The target is Host cell division inhibitor Icd-like protein: MEWQHEVYRSVYVCGGVKIGAIYPPWHGTTQWRWRVWIASSTHPQNGRSESKEHAMRQVEGRFNAFLMTARLRPEGGVA

The starting antibody Fv, numbered sequentially along each chain, is: VH: EVQLVESGGGLVQPGGSLRLSCAASGFTFSSYYMSWVRQAPGKGPEWVANIWPDGGTTHYVDSVKGRFTISRDNAKNSLYLQMNSLRAEDTAVYYCARKGDDDDHLGYWGQGTLVTVSS VL: DIQMTQSPSSLSASVGDRVTVTCRASEFIDDFLNWYQQKPGKAPKVLIYAADKLQSGVPSRFSGSGSGTDFTLTISSLQPEDFATYYCQQNPGNIFTFGQGTKLEIK

Predicted complex (target, then binder):
Amino acid sequence: MEWQHEVYRSVYVCGGVKIGAIYPPWHGTTQWRWRVWIASSTHPQNGRSESKEHAMRQVEGRFNAFLMTARLRPEGGVA
Amino acid sequence: EVQLVESGGGLVQPGGSLRLSCAASGFTFSSYYMSWVRQAPGKGPEWVANIWPDGGTTHYVDSVKGRFTISRDNAKNSLYLQMNSLRAEDTAVYYCARKGDDDDHLGYWGQGTLVTVSS
Amino acid sequence: DIQMTQSPSSLSASVGDRVTVTCRASEFIDDFLNWYQQKPGKAPKVLIYAADKLQSGVPSRFSGSGSGTDFTLTISSLQPEDFATYYCQQNPGNIFTFGQGTKLEIK
């Protein structure tokens, strides 16, 4: 898993699949934005964070929770 | 089916207080962030506040910060909005809303409850 | 603050017409844009999410397009039940901002 930096966002990628993204604060704001593309979430699939690091943890945490539910490991673990 | 039912609206004088409630059913309420959205007569909707499932993470539109408090009781499947120091511009229909099934748009809305702030 | 500006404020059209409503964001919002329909006395109802994705149960005559700052809602063949007010709304970070609305009158 790795973060790939685009012009207007950074994308969390696993094996070529986009998992989520973070966005720098917009003009006139101080909060980062984050989103995940994990289907079937009953929790927010996007939100606000006070820092880049907190936004990254939101994306990573939701992916790790998905892996735990699917009985998968971050580096190609087996269920 | 998802159902959201607001209550507690009414007529109140400027400077007064009012507490709105939203009864939720048909979904696991404790797993969802919830929103209040209001709509003044003849105007578009205005988002008011969000509260995350843990009850401790909240966000407010600037015009209500320090006056309104969003809260939830997950055991009672209920969302609340405590409104203090009410002003004429707070007059609106207040809606309780939840995200849609496929994305974070506001996919489910209650019927609304009218709050009128008038001297 | 991000402002959402809709155009036109109102329009009249006939049954069967192709109708276009636009929405402009004051800053880049990627595809974090939703469209809602509201009829008098009712809560808004989502039509389109993520700029171009059709909500389940919404007729296929509704479509959305755009990204970044400029967005369009299109009704390909206007029906009598489409008489309503239409709102665009941005929601990145779940801080929702609505446009002022476009009132569609059928005539």
């Amino acid at each position: 898993m790795e973060w790939q930096h685009e012009v207007y966002r950074s994308v969390y990628v696993c094996g070529g699949v986009k998992i989520g993204a973070i966005y720098p604060p917009w003009h006139g704001t101080t909060q980062w934005r984050w989103r995940v593309w994990i289907a079937s979430s009953t929790h927010p699939q996007n939100g606000r964070s006070e820092s880049k690091e907190h936004a990254m943890r939101q994306v990573e945490g939701r992916f790790n929770a998905f892996l735990m539910t699917a009985r998968l490991r971050p580096e190609g673990g087996v269920a | 089916e998802v159902q959201l039912v607001e209550s507690g609206g009414g007529l109140v004088q400027p400077g007064g207080s009012l507490r709105l409630s939203c009864a939720a059913s048909g979904f696991t309420f404790s797993s969802y962030y919830m929103s209040w959205v209001r709509q003044a007569p003849g105007k578009g909707p205005e988002w008011v506040a969000n509260i995350w499932p843990d009850g401790g993470t909240t966000h407010y539109v600037d015009s209500v910060k320090g006056r309104f408090t969003i809260s939830r009781d997950n055991a009672k499947n209920s969302l609340y909005l405590q409104m203090n120091s009410l002003r004429a511009e707070d007059t609106a229909v207040y809606y309780c809303a939840r995200k849609g099934d496929d994305d974070d748009h506001l996919g489910y809305w209650g019927q609304g409850t009218l709050v009128t702030v008038s001297s | 603050d991000i402002q959402m500006t809709q155009s036109p404020s109102s329009l009249s059209a006939s049954v069967g017409d192709r109708v276009t409503v636009t929405c402009r964001a004051s800053e880049f919002i990627d595809d974090f844009l939703n469209w809602y329909q509201q009829k008098p006395g009712k809560a808004p109802k989502v039509l389109i999410y993520a700029a171009d994705k059709l909500q389940s149960g919404v007729p296929s005559r509704f479509s959305g397009s755009g990204s970044g700052t400029d967005f369009t809602l299109t009704i390909s063949s206007l029906q009598p039940e489409d008489f309503a007010t239409y709102y665009c709304q941005q929601n990145p970070g779940n801080i929702f901002t609505f446009g002022q609305g476009t009132k569609l009158e059928i005539k």

All structures and binding effects here are computed, and would need confirming by experiment.

## Trial 1: light 27 and 29

Once the light chain takes glutamine in place of Glu27 and tyrosine in place of Ile29, the binder is predicted to hold the target more loosely. Light Glu27 lies against target Trp26 and His27, hydrogen bonding to the latter's backbone, while light Ile29 has no steady contact. The variant cannot be placed reliably, so either replacement could be responsible. The starting design remains the running best.

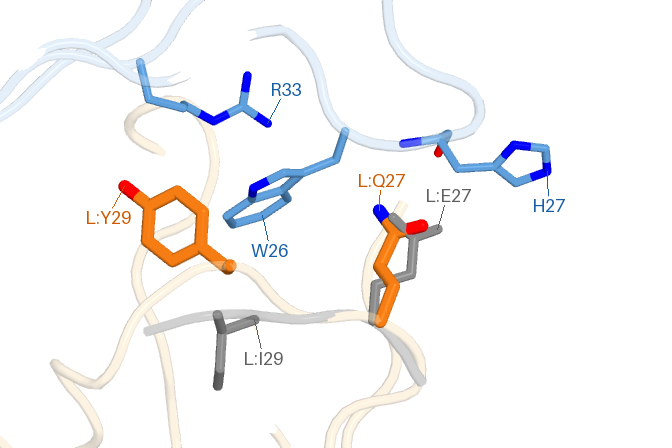
Light Gln27 and Tyr29 overlaid on the earlier pose near target Trp26, His27 and Arg33, with old side chains gray, new ones orange and target residues blue. Here and below, any dashes link polar atoms that lie close in one sampled model; the discussion ignores those that don't recur across predictions.

## Trial 2: heavy 32, 56 and 104

With histidine in place of heavy Tyr32, serine in place of heavy Gly56 and isoleucine in place of heavy Asp104, our model suggests poorer recognition of the target. Only Asp104, in CDR-H3, starts with steady contacts, touching target Pro44 and hydrogen bonding to Gln45 and Asn46. Isoleucine's side chain cannot form such bonds, making it the suspect, but no dependable pose confirms this. Nothing is kept.

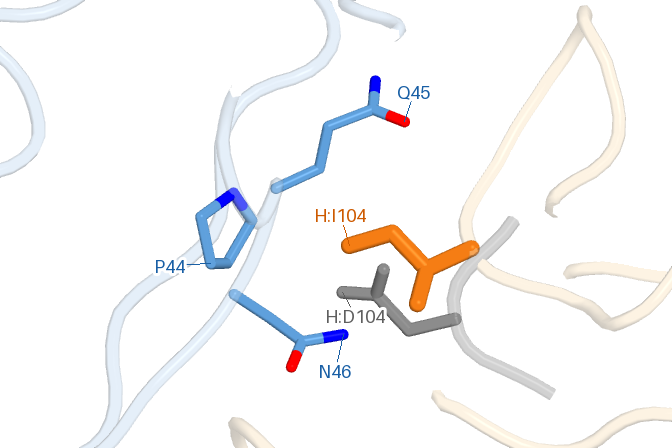
Isoleucine in place of heavy Asp104, with target Pro44, Gln45 and Asn46.

## Trial 3: light 29 and 52

In the presence of valine in place of light Ile29 and serine in place of light Asp52, predicted binding appears enhanced. Neither old residue has a steady contact; Val29 now grazes target Trp26, and Ser52 stays clear. Nearby, light Phe28 gains contact with target Tyr23 and a backbone hydrogen bond to Trp26, and light Asp30 settles against target Arg9. The smaller valine may let CDR-L1 seat better, though it is not tested alone. Both replacements enter the running best.

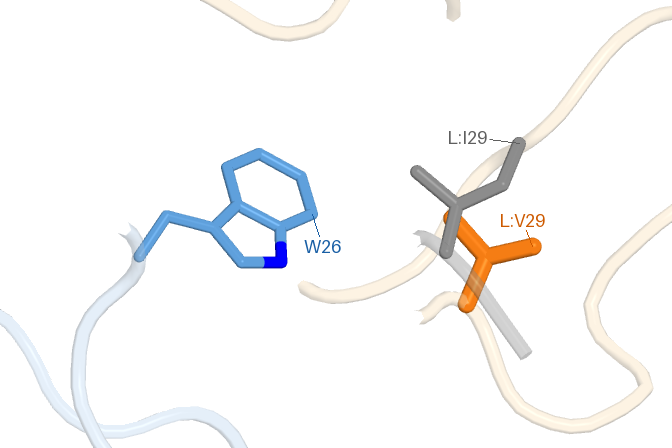
Valine in place of light Ile29, with target Trp26.

## Trial 4: heavy 33 and 104, light 95

Introducing arginine in place of heavy Tyr33, leucine in place of heavy Asp104 and leucine in place of light Ile95 is expected to lower binding sharply. The old residues meet target Pro44, the Pro44 to Asn46 stretch and Arg48, respectively. An aromatic face and a hydrogen-bonding side chain disappear together, and without a credible pose the blame cannot be divided. All three are discarded.

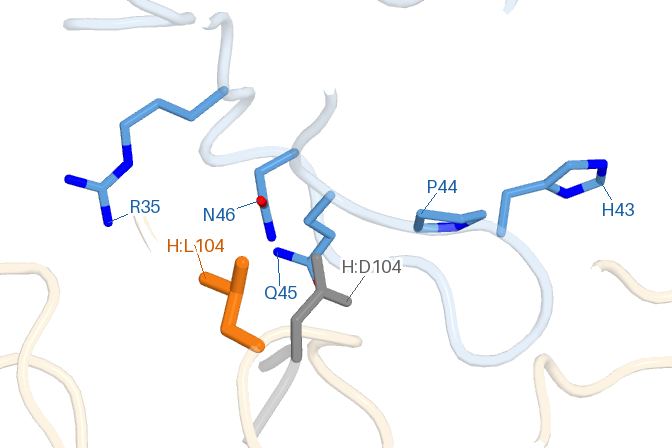
Heavy Leu104 overlaid on the earlier pose, with target Arg35 and His43 to Asn46.

## Trial 5: heavy 32

Introduced into the running best, serine in place of heavy Tyr32 produces a large loss in predicted binding. The tyrosine, in CDR-H1, now rests against target Ser41. Serine is probably too short to replace that contact or support the surrounding loop, although the variant's pose is too uncertain to tell. Tyrosine stays.

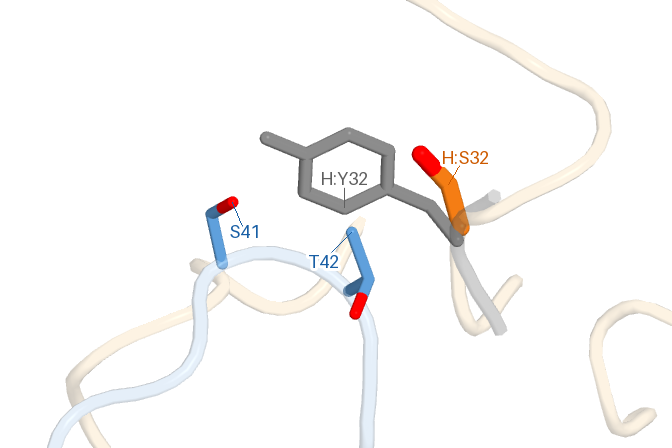
Heavy Ser32 overlaid on the earlier pose, with target Ser41 and Thr42.

## Trial 6: heavy 103 and light 92

Once asparagine in place of heavy Asp103 and glutamate in place of light Pro92 are adopted, the binder is predicted to bind far more loosely. Asp103 only brushes target Gln45, whereas Pro92, in CDR-L3, lies against target Trp26. A charge may sit badly beside that ring, but the replacements are not separated and no firm pose emerges. Both are dropped.

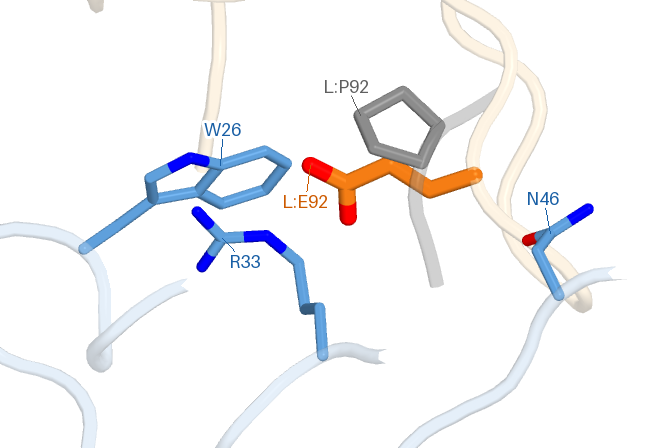
Light Glu92 overlaid on the earlier pose, with target Trp26, Arg33 and Asn46.

## Trial 7: light 30

Our model suggests that valine in place of light Asp30 severely hinders recognition. The aspartate forms salt bridges with target Arg9 and Arg35 and a hydrogen bond to Tyr23. Valine offers neither charge nor a polar group, which probably explains why the binder no longer finds a convincing position. Aspartate stays.

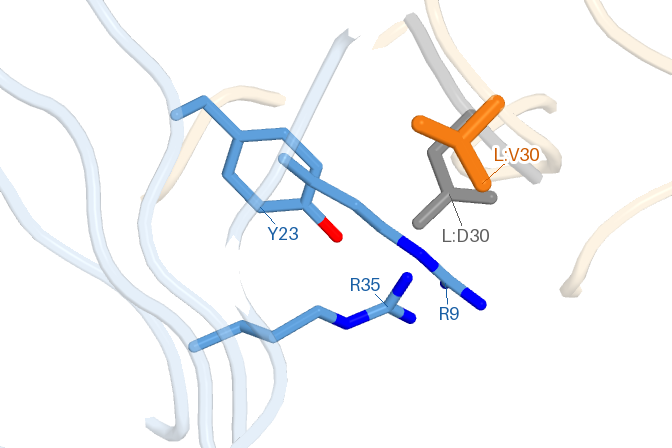
Light Val30 overlaid on the earlier pose, with target Arg9, Tyr23 and Arg35.

## Trial 8: heavy 105, light 52 and 92

With serine in place of heavy His105, aspartate restored in place of light Ser52 and isoleucine in place of light Pro92, modelled binding appears enhanced. The first two positions have no steady contact before or after. Proline reaches only target Trp26, but isoleucine also meets Tyr23 and Arg33. A branched hydrocarbon suits these aromatic surfaces and is the plausible, though unisolated, source of the gain.

There is a price: heavy Tyr32 leaves target Ser41, and heavy Asp104 loses its Pro44 contact and its bond to the Gln45 backbone. All three replacements go forward.

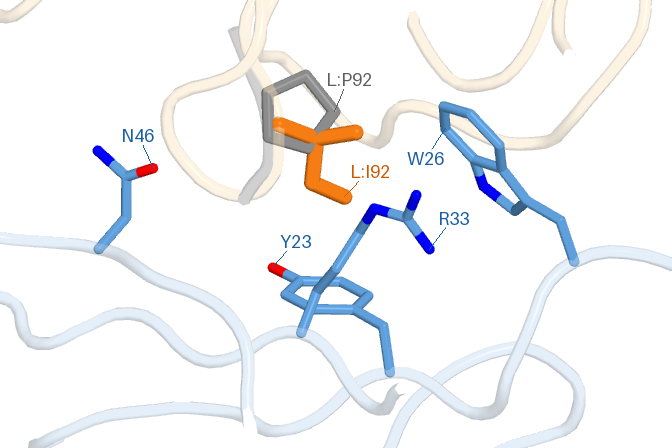
Isoleucine in place of light Pro92, with target Tyr23, Trp26, Arg33 and Asn46.

## Trial 9: light 30 and 92

Introducing glutamine in place of light Asp30 and leucine in place of light Ile92 is expected to lower binding greatly. Glutamine can hydrogen bond but cannot form salt bridges with target Arg9 and Arg35, and leucine presents a different shape to Tyr23 and Trp26. No trustworthy pose results. As with valine, losing the charge at light 30 may be enough, leaving leucine's own effect unknown. Neither is kept.

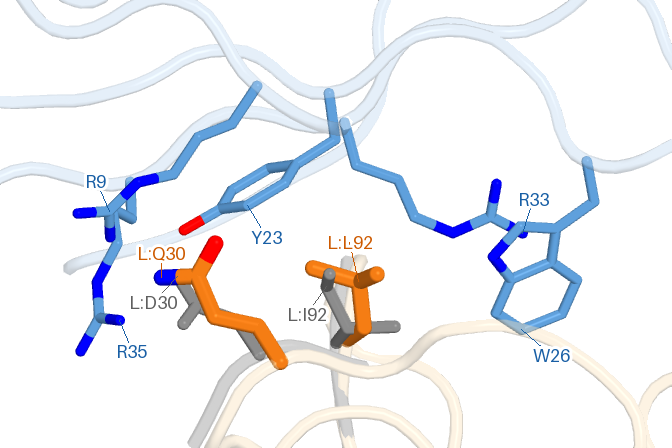
Light Gln30 and Leu92 overlaid on the earlier pose, with target Arg9, Tyr23, Trp26, Arg33 and Arg35.

## Trial 10: heavy 59

Introduced into the running best, glutamate in place of heavy His59 produces a gain in predicted binding. The histidine, in CDR-H2, only skims target Arg48; glutamate forms a salt bridge with it, the likely reason for the gain. Elsewhere, heavy Pro53 meets target His43, and heavy Lys99 touches Ser41 and hydrogen bonds to the Ser40 backbone. Glutamate is carried forward.

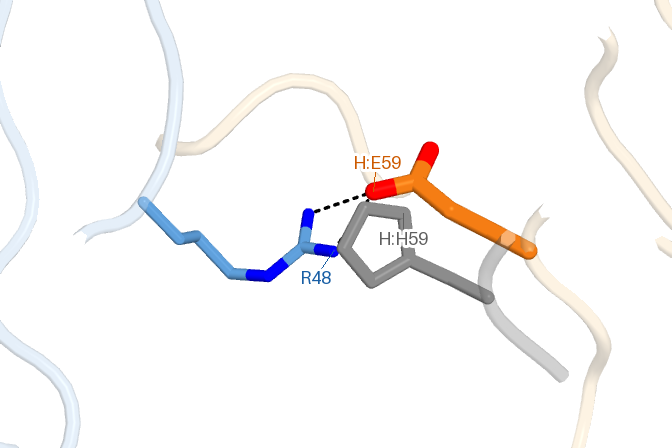
Glutamate in place of heavy His59, with target Arg48.

## Trial 11: heavy 33 and 101

Once the heavy chain takes phenylalanine in place of Tyr33 and glutamate in place of Asp101, the binder is predicted to bind more tightly. Phenylalanine keeps the contact with target Pro44 and adds a backbone-to-backbone hydrogen bond with Thr42, while heavy Lys99 also reaches Pro44. Heavy 101 remains at the fringe of target Ser40 and Ser41. Shedding the hydroxyl may let the ring sit closer, though the pair is only tested together. Both join the running best.

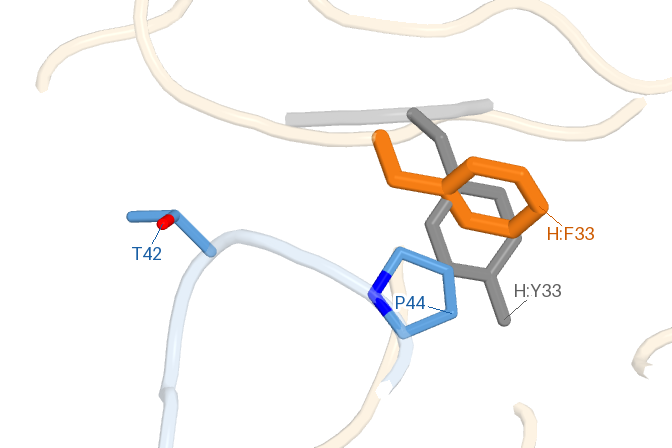
Phenylalanine in place of heavy Tyr33, with target Thr42 and Pro44.

## Trial 12: light 27 and 94

For leucine in place of light Glu27 and leucine in place of light Asn94, our model suggests essentially unchanged recognition. Light 27 still touches target Trp26. Light 94 still meets Pro44 and Asn46, and its hydrogen bond to Asn46 survives because it comes from the backbone.

Heavy Asp103 and Asp104 gain contacts around target Gln45 and Asn46, perhaps offsetting those lost by heavy Lys99 and light Phe28. The running best is unchanged.

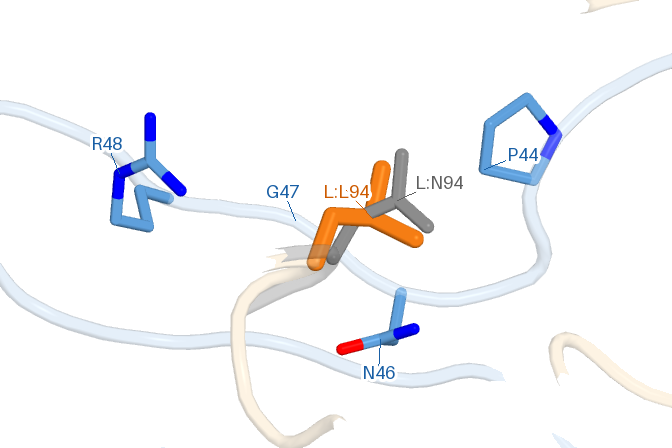
Leucine in place of light Asn94, with target Pro44, Asn46, Gly47 and Arg48.

## Trial 13: heavy 33

In the presence of leucine in place of heavy Phe33, predicted binding appears diminished. Leucine still touches target Pro44, but the backbone bond to Thr42 goes. Heavy Pro53 and Lys99 also lose contacts along that loop, although light Asn94 gains bonds to target Asn46. Side-chain shape seems to matter for positioning the backbone. Phenylalanine stays.

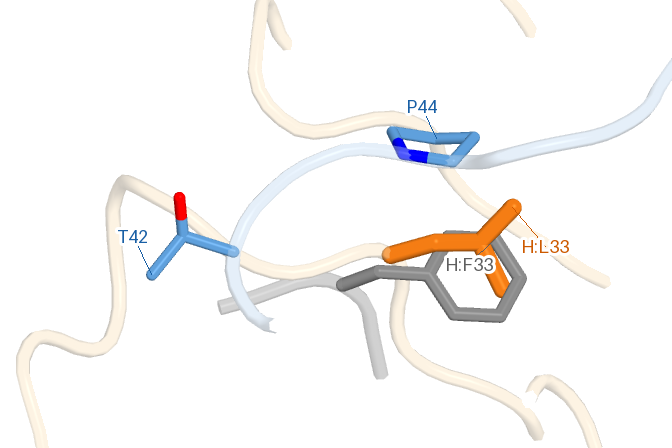
Leucine in place of heavy Phe33, with target Thr42 and Pro44.

## Trial 14: heavy 33

Introducing histidine in place of heavy Phe33 is expected to lower binding. Again the contact with target Pro44 remains and the Thr42 bond vanishes, and heavy Lys99 loses hold of target Ser40 and Pro44. Together with tyrosine and leucine, this suggests the site prefers a ring that is both flat and nonpolar. Phenylalanine is retained.

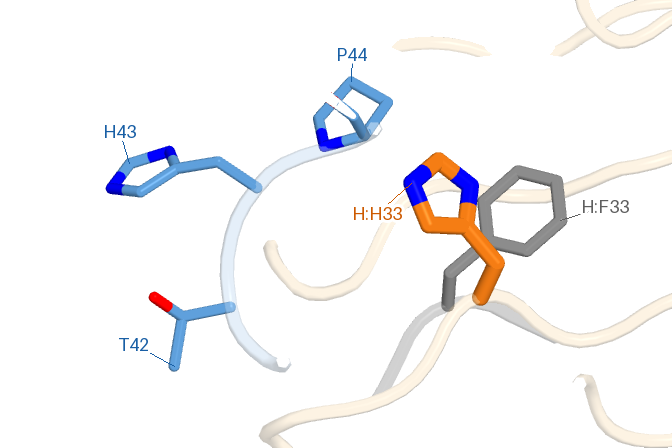
Histidine in place of heavy Phe33, with target Thr42, His43 and Pro44.

## Trial 15: heavy 104

Introduced alone into the running best, isoleucine in place of heavy Asp104 produces a large loss in predicted binding. Here the aspartate touches target Pro44 and hydrogen bonds to Asn46 and the Gln45 backbone; isoleucine merely grazes Arg35. Heavy Tyr32, Phe33 and Pro53 also lose contacts with target Thr42 or His43, and new bonds from heavy Asp103 and light Glu27 do not compensate. Aspartate appears to anchor this target loop, and it stays.

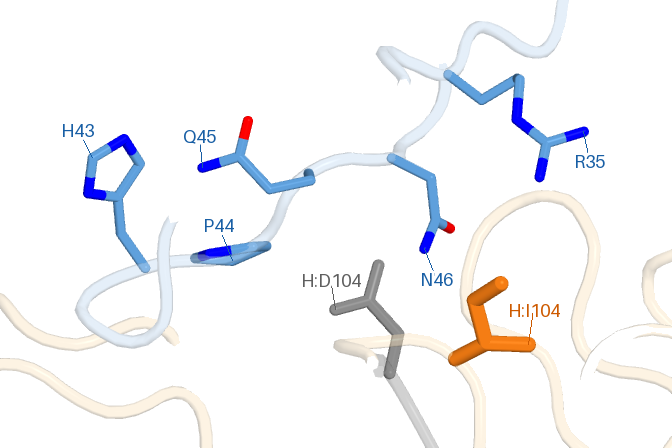
Isoleucine in place of heavy Asp104, with target Arg35 and His43 to Asn46.

## Trial 16: heavy 99 and 104

Once glutamate in place of heavy Lys99 and glutamine in place of heavy Asp104 are adopted, the binder is predicted to bind much more loosely. Lysine runs along target Ser41 to Pro44 and hydrogen bonds to the Ser40 backbone. Glutamate reverses its charge, while glutamine lengthens and neutralizes the partner of target Gln45 and Asn46. Either could explain the lack of a settled pose, and both are dropped.

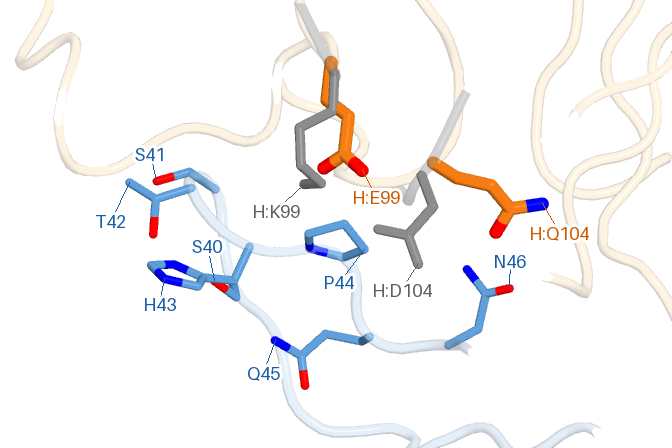
Heavy Glu99 and Gln104 overlaid on the earlier pose, with target Ser40 to Asn46.

## Trial 17: heavy 104, light 28 and 93

With asparagine in place of heavy Asp104, leucine in place of light Phe28 and glutamine in place of light Gly93, our model suggests greatly weakened recognition. Asparagine removes the charge beside target Asn46, and leucine removes the ring against Tyr8 and Tyr23. Glutamine may crowd the spot where glycine's backbone bonds to target Asn46 and Arg48. The pose is unresolved, so these remain possibilities. None is kept.

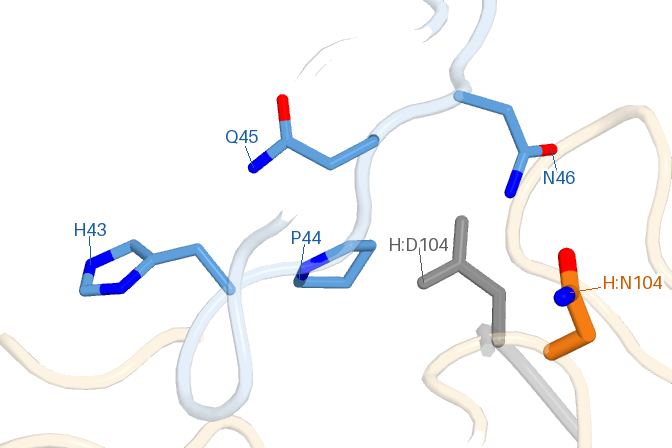
Heavy Asn104 overlaid on the earlier pose, with target His43 to Asn46.

## Trial 18: heavy 53, light 91 and 93

In the presence of histidine in place of heavy Pro53, threonine in place of light Asn91 and asparagine in place of light Gly93, predicted binding appears greatly diminished. Pro53 lies against target His43, Asn91 just reaches Asn46, and Gly93 bonds to Asn46 and Arg48. The variant has no reliable pose. Glycine's close approach may again be blocked, but this is never tested alone, and the replacements are discarded.

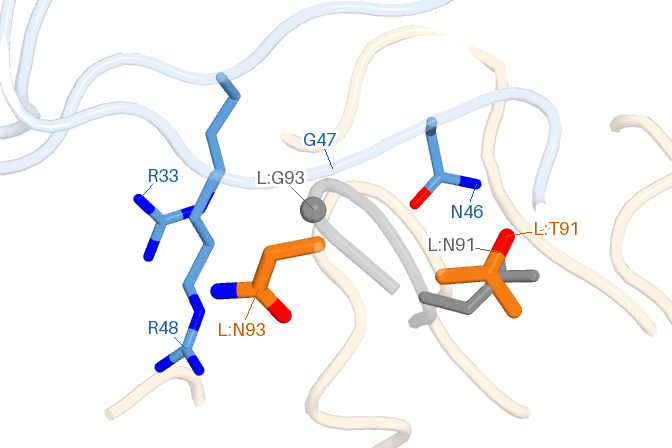
Asparagine in place of light Gly93 and threonine in place of light Asn91, with target Arg33, Asn46, Gly47 and Arg48.

## The final design

The overall best comes from trial 11, with a confidently modelled interface and far better predicted binding than the start. Its new residues are heavy Phe33, Glu59, Glu101 and Ser105, and light Val29 and Ile92.

Its sequence is: VH: EVQLVESGGGLVQPGGSLRLSCAASGFTFSSYFMSWVRQAPGKGPEWVANIWPDGGTTEYVDSVKGRFTISRDNAKNSLYLQMNSLRAEDTAVYYCARKGEDDDSLGYWGQGTLVTVSS VL: DIQMTQSPSSLSASVGDRVTVTCRASEFVDDFLNWYQQKPGKAPKVLIYAADKLQSGVPSRFSGSGSGTDFTLTISSLQPEDFATYYCQQNIGNIFTFGQGTKLEIK

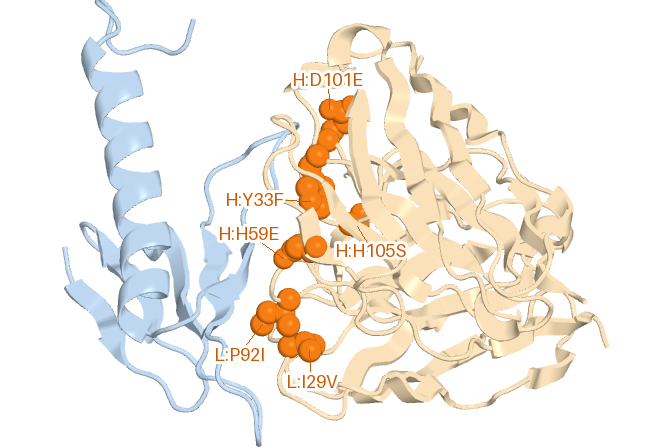
The final complex, with the target pale blue, the binder pale orange and side chains that differ from the start as orange spheres.

## What this target wants

The predictions favor acidic side chains opposite the target's arginines: light Asp30 at Arg9 and Arg35, light Asp31 at Arg35, and heavy Glu59 at Arg48. Around target Tyr8, Tyr23 and Trp26 they favor aromatic and hydrocarbon surfaces, supplied by light Phe28, Phe32 and Ile92.

The target's Ser40 to Asn46 stretch calls for shape and hydrogen bonding together: rings at heavy 32, 33 and 52, the long Lys99, and Asp104. Light 93 and 94 bond to target Asn46 through their backbones, and light 27 and 94 seem tolerant of leucine.

The clearest things to avoid are nonpolar replacements at light 30 or heavy 104, serine at heavy 32, and leucine or histidine at heavy 33. Replacing heavy Lys99 or light Gly93 also looks risky, though that evidence comes only from combined changes.